# Redesigning a minibinder against an AMP-dependent synthetase/ligase domain

The starting design is a helical, 84-residue minibinder that rests two of its helices mostly against loops of its target, a eukaryotic AMP-dependent synthetase/ligase domain-containing protein. All structures and effects on binding described here are computed, not measured.

Target: DVGVWLPDGRLKIIDRKKNIFKLSQGEYVAPEKIELVIKGSVYVNQPFVYGDSLHSVLVGIVVPEEAELKTLAASLGVAGSFEELCANAKVVVDAVQKDIVAVSKKGGLYGFETVRALSLHPEPFTVENDLMTPTFKLKRNEVKKAFLKEIDARRSVSW

Starting design: SEYERLLEEVARNFLEEDGPSPAAIEEFLSRARGARTPEEYLRLLASDEMARLFSEQFDERRRAKIVRRFARNLREFERLAARQ

Predicted complex (target, then binder):
Amino acid sequence: DVGVWLPDGRLKIIDRKKNIFKLSQGEYVAPEKIELVIKGSVYVNQPFVYGDSLHSVLVGIVVPEEAELKTLAASLGVAGSFEELCANAKVVVDAVQKDIVAVSKKGGLYGFETVRALSLHPEPFTVENDLMTPTFKLKRNEVKKAFLKEIDARRSVSW
Amino acid sequence: SEYERLLEEVARNFLEEDGPSPAAIEEFLSRARGARTPEEYLRLLASDEMARLFSEQFDERRRAKIVRRFARNLREFERLAARQ
């Protein structure tokens, strides 16, 4: 855990913000750092970044900002509901991917810290669906379980 | 109160997820001291005062996104609290 001393002498536990993992090439990755940078994209509402020691590629599960995604889709000549855009609109997903890469570079992330395998999902992470705690902290293990197939699929087709 | 303590905690957590520096978050919470409702927190976050505080980190579009997310999350917090 990481803590900071408050002026009154109490220790505030910032919590273990580093669910650090190691990629197959030996680099260590702090997914929460990457997620904060990715939120710099106007298209990203809630990110979840995952990787492991068996792969060299980071996967991003992203709940997009609906209004921004629809504006992007319209600018690209693509129609569809939010759900359809997330599931089927490759040109839209690719555009979001490009923006995430751009934001990552602007935010100082290295290449191995850049998400290159992206999946968009319309359903937000919430307290009700048990993907967030009652104090609105992401339950990383639950999100991993919920999207395991998607994580695996994106890693097997990504470069 | 218990509600007010929880409201402060979730407000902190919402901002921590969106990237304002720890110093900016603590300044926001200090200025929000005494707030008792989600609306009071949101009004402060959306204020010109806070826009100036955040302008070194964020352009207008990112700040607007942070405000929208904060409002959305506070509505969910209120809905969940009402089920008590």

The binder's first helix lies along target Thr135, Phe136 and Lys137 and reaches Lys39. Its fifth helix runs from target Gly40, Asn45 and Glu65 to Phe136, Val127 and Glu128. Each design below makes one substitution in the parent, meaning the best binder so far.

1. What happens on changing phenylalanine 14 to tyrosine, where the ring rests against target Phe136? The substitution is predicted to diminish binding sharply. No reliable bound arrangement emerges, so contacts cannot explain the loss, though a hydroxyl may be costly to bury here.

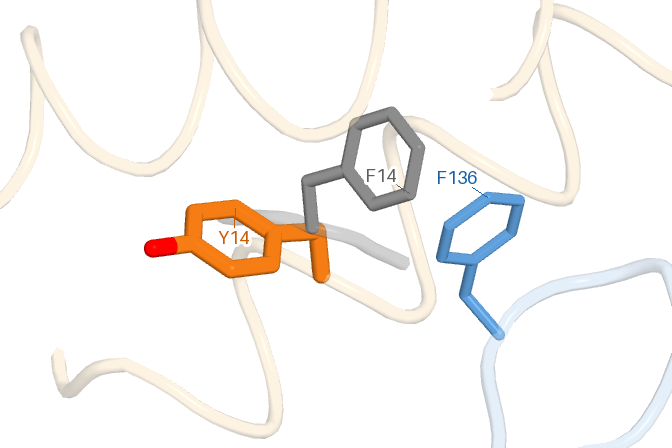
Phenylalanine 14 (gray) to tyrosine (orange), with target Phe136 (blue). Here and below, any dashes link polar atoms that lie close in one sampled model; the text counts only contacts that most of the models share.

2. Binder Arg83 forms a salt bridge with target Glu128, so what follows from changing arginine 83 to glycine? Predicted binding hardly moves, and the parent stays. The bridge disappears while binder Asp18 gains one with target Lys39, suggesting that the original is dispensable or compensated.

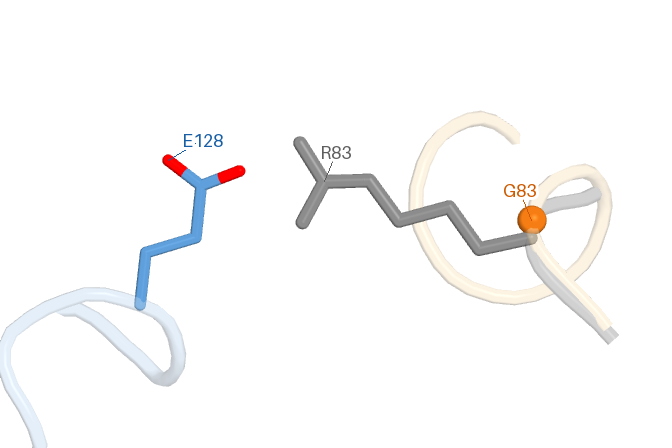
Arginine 83 to glycine, with target Glu128.

3. Binder Asn73 only grazes target Phe136. Does changing asparagine 73 to threonine matter? It is predicted to boost binding, and this design becomes the parent. Thr73 settles against Phe136, probably because its methyl group suits an aromatic face better than an amide does. Binder Asn13 also gains a hydrogen bond to target Thr135, although binder Phe14 loses contact with Phe136.

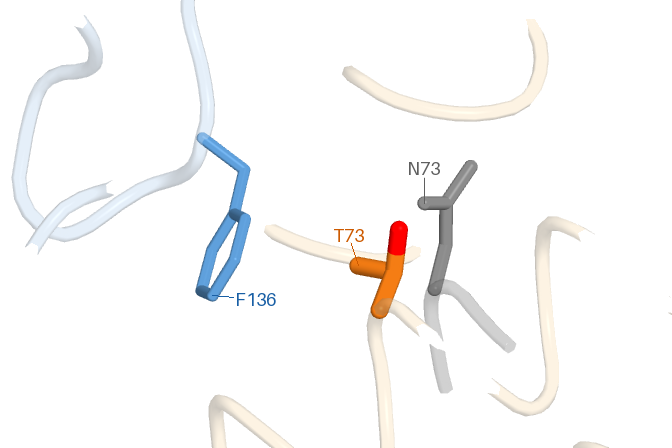
Asparagine 73 to threonine, with target Phe136.

4. Binder Arg69 hydrogen-bonds to target Asn45 but sits near the similarly positive Lys39. What does changing arginine 69 to asparagine do? Modelled binding stays level, so arginine remains. Asn69 bonds to target Glu65 instead, and binder Glu17 loses its salt bridge with target Lys39. Relief from repulsion may offset the lost contacts.

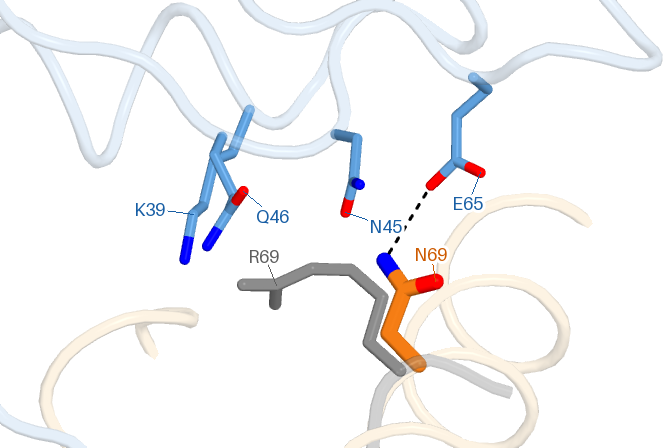
Arginine 69 to asparagine, with target Lys39, Asn45 and Glu65.

5. What about changing arginine 72 to valine, given the arginine's hydrogen bond to target Asn45 and salt bridge with Glu65? The prediction is much the same, and the parent is kept. Valine makes no lasting contact, but binder Arg68 picks up a bridge to target Glu65, plausibly covering the loss.

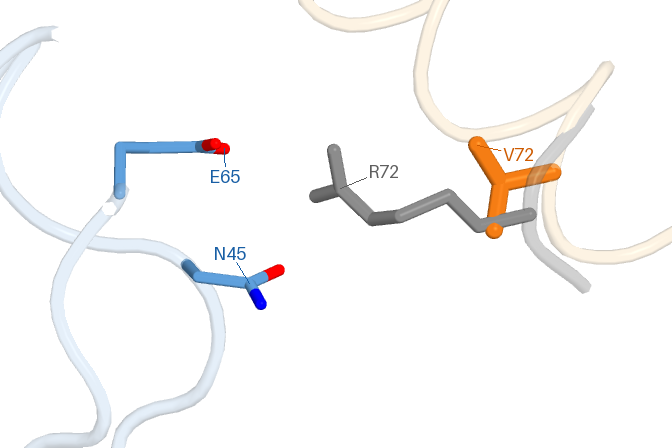
Arginine 72 to valine, with target Asn45 and Glu65.

6. Binder Arg69 still bonds to target Asn45 near Lys39, so how does arginine 69 to tyrosine compare? It leaves computed binding about where it was and is not adopted. Tyr69 lies against target Asn45 and Glu65, hydrogen-bonding to Glu65 and the Val44 backbone. Binder Lys65 loses its contact with Glu65 and binder Glu17 its salt bridge, so gains and losses may cancel.

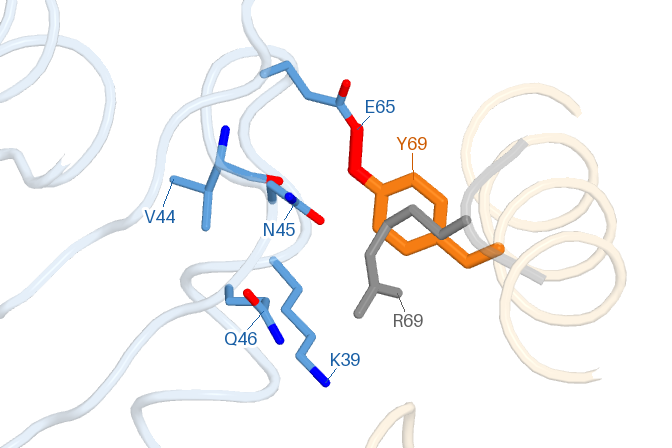
Arginine 69 to tyrosine, with target Lys39, Val44, Asn45 and Glu65.

7. Binder Glu17 holds target Lys39 through a salt bridge and a hydrogen bond from its own backbone. What comes of changing glutamate 17 to glutamine? A boost in binding is predicted, and the substitution is carried forward. Gln17 keeps the backbone bond and trades the bridge for hydrogen bonds to the backbone of target Phe136 and Leu138. The likely reason is that an amide can donate hydrogen bonds, which a carboxylate cannot.

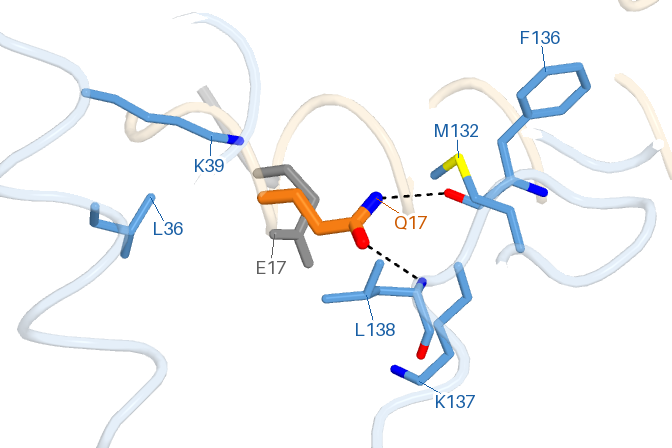
Glutamate 17 to glutamine, with target Lys39, Phe136 and Leu138.

8. Where binder Arg62 leans on target Gly40, does changing arginine 62 to leucine make a difference? Essentially none is predicted, and the parent stands. Leucine touches the same glycine, suggesting that this contact needs no charge.

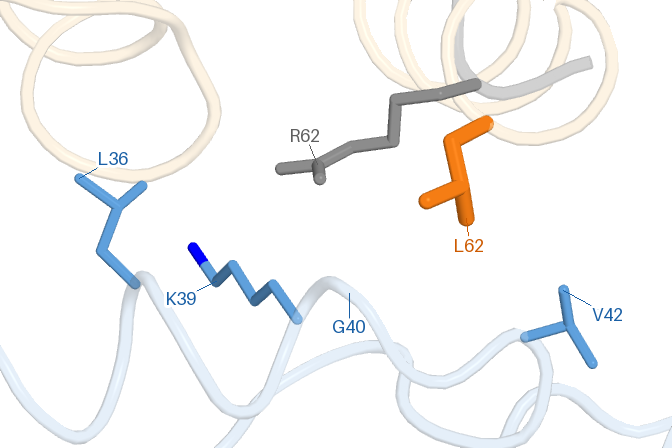
Arginine 62 to leucine, with target Gly40 and Val42.

9. Binder Gln17 now links target Lys39 with the backbone of Phe136 and Leu138. How does glutamine 17 to lysine fare? It is predicted to diminish binding, so glutamine stays. Of those links, lysine retains only the bond to Phe136. It probably fits the backbone less well than the amide, and its charge may be unwelcome near target Lys39.

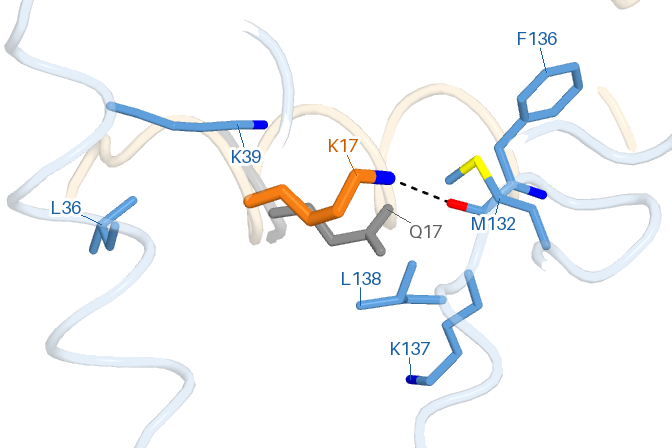
Glutamine 17 to lysine, with target Lys39, Phe136 and Leu138.

10. What is the effect of changing valine 10 to tryptophan, where valine nestles against target Thr135 and Phe136? Binding is expected to diminish, and the design is dropped. Tryptophan keeps both contacts, reaches target Val127 and bonds to the Pro134 backbone. However, binder Asn13 loses a hydrogen bond to target Thr135, and binder Gln17 loses its bond to Leu138. The large ring seems to gain contacts at its neighbours' expense.

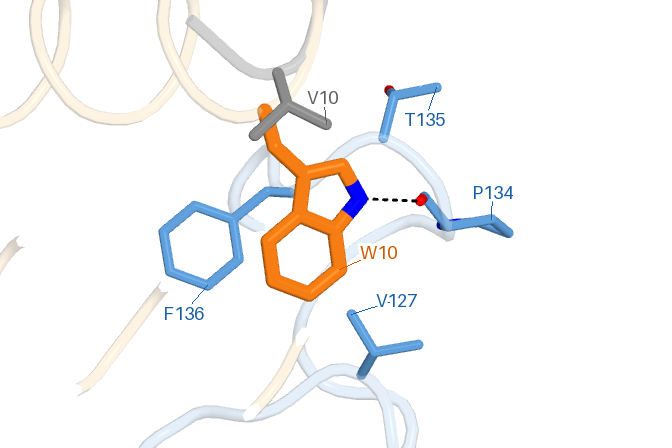
Valine 10 to tryptophan, with target Val127, Pro134, Thr135 and Phe136.

11. Binder Glu76 rests against target Phe136, so what does glutamate 76 to isoleucine bring? Predicted binding diminishes, and glutamate is retained. Isoleucine still meets the ring, but binder Leu80 and Arg83 both lose hold of target Glu128. The branched side chain may shift how this end of the helix sits.

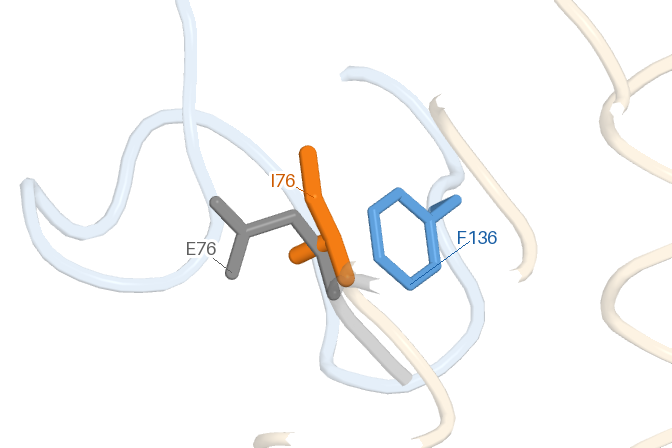
Glutamate 76 to isoleucine, with target Phe136.

12. Binder Phe77 also touches target Phe136. Does changing phenylalanine 77 to methionine alter things? Modelled binding holds steady, and the parent is unchanged. Methionine maintains the contact, though binder Leu80 slips off Phe136. A sizeable nonpolar side chain apparently serves without being aromatic.

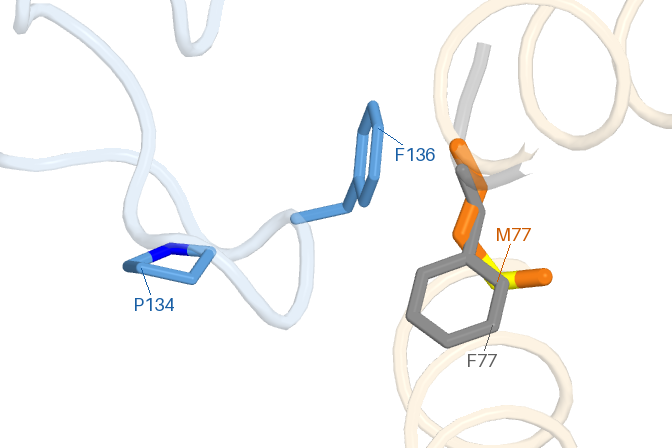
Phenylalanine 77 to methionine, with target Pro134 and Phe136.

13. With binder Asp18 just brushing target Leu36 and Lys39, what results from changing aspartate 18 to tyrosine? The substitution is predicted to diminish binding and is set aside. The ring lies against Lys39, an added contact that does not explain the decline, though its bulk may fit poorly.

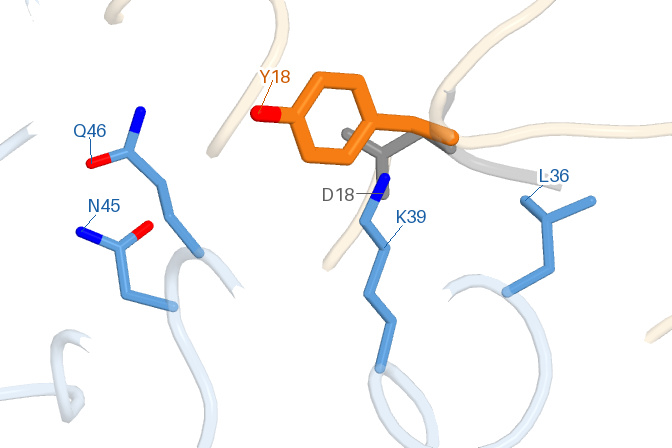
Aspartate 18 to tyrosine, with target Leu36, Lys39 and Asn45.

14. How does arginine 62 to glutamine play out where the arginine meets target Gly40? Computed binding is little changed, so arginine stays. Glutamine only skims Gly40, which, together with the leucine result, suggests that this side chain contributes little.

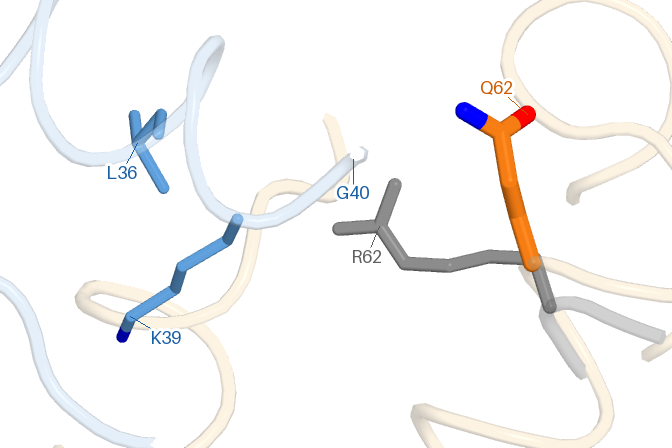
Arginine 62 to glutamine, with target Lys39 and Gly40.

15. What about phenylalanine 77 to alanine, replacing the ring that meets target Phe136 with a methyl group? Diminished binding is predicted, and Phe77 remains. Alanine still touches Phe136 but presumably fills less space than phenylalanine or methionine, either at the interface or within the binder.

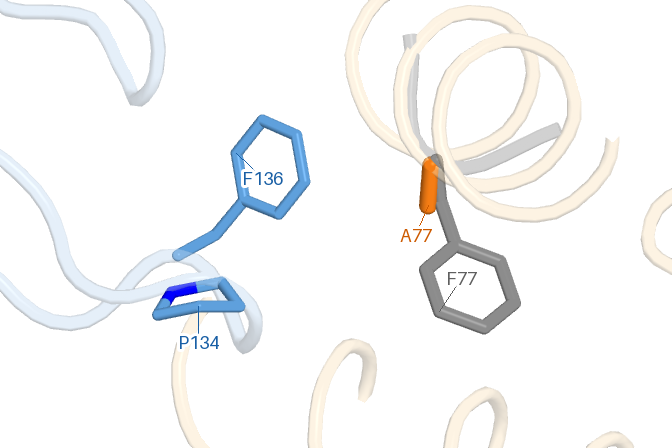
Phenylalanine 77 to alanine, with target Pro134 and Phe136.

16. Binder Asp18 makes only glancing contact with target Leu36 and Lys39. Where does aspartate 18 to asparagine lead? It is predicted to boost binding and is kept. Asn18 hydrogen-bonds to Lys39, although binder Arg69 loses contacts with target Asn45. A compact amide seems better placed to engage the lysine than either aspartate or bulky tyrosine.

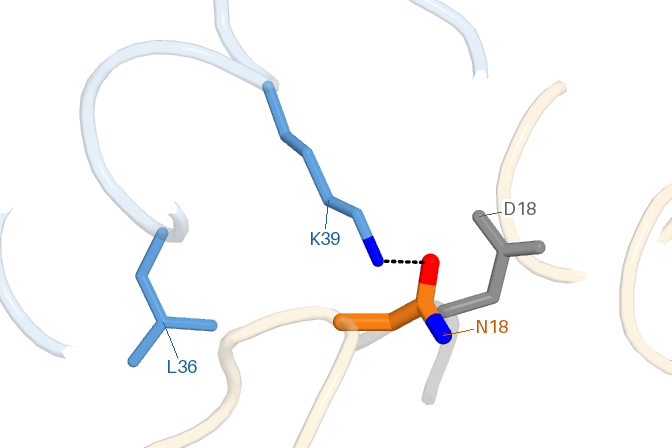
Aspartate 18 to asparagine, with target Leu36 and Lys39.

The best design combines asparagine 73 to threonine, glutamate 17 to glutamine and aspartate 18 to asparagine. Together they are predicted to boost binding greatly over the start, with a confidently modelled interface.

Final design: SEYERLLEEVARNFLEQNGPSPAAIEEFLSRARGARTPEEYLRLLASDEMARLFSEQFDERRRAKIVRRFARTLREFERLAARQ

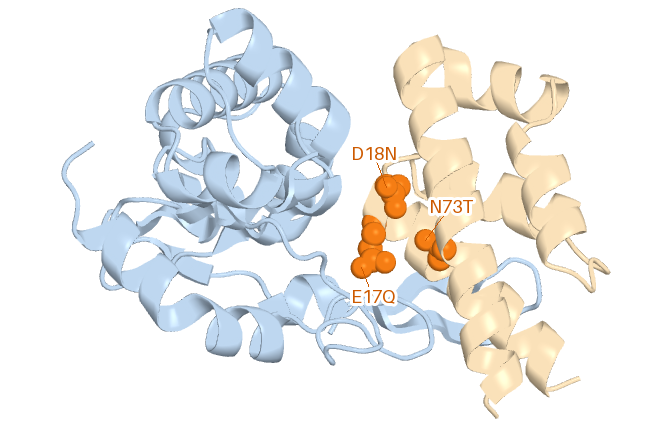
The final complex, with the target pale blue, the binder pale orange and the substituted side chains as orange spheres.

The predictions favor a binder that surrounds target Phe136, using Val10, Thr73, Glu76, Phe77 and Leu80. They prefer a compact side chain at binder position 10, threonine over asparagine at 73, glutamate over isoleucine at 76, and a large nonpolar residue at 77. On the first helix they favor neutral amides: binder Asn13 for target Thr135, Gln17 for the backbone of target Phe136 and Leu138, and Asn18 for target Lys39. Binder positions 62, 69, 72 and 83 tolerate the individual substitutions tried.

The predictions argue most strongly against tyrosine at binder position 14, and also against bulky rings at 10 and 18, either charge at 17, and alanine at 77. On this surface, modest changes that improve fit do more for predicted binding than larger side chains that simply add contacts.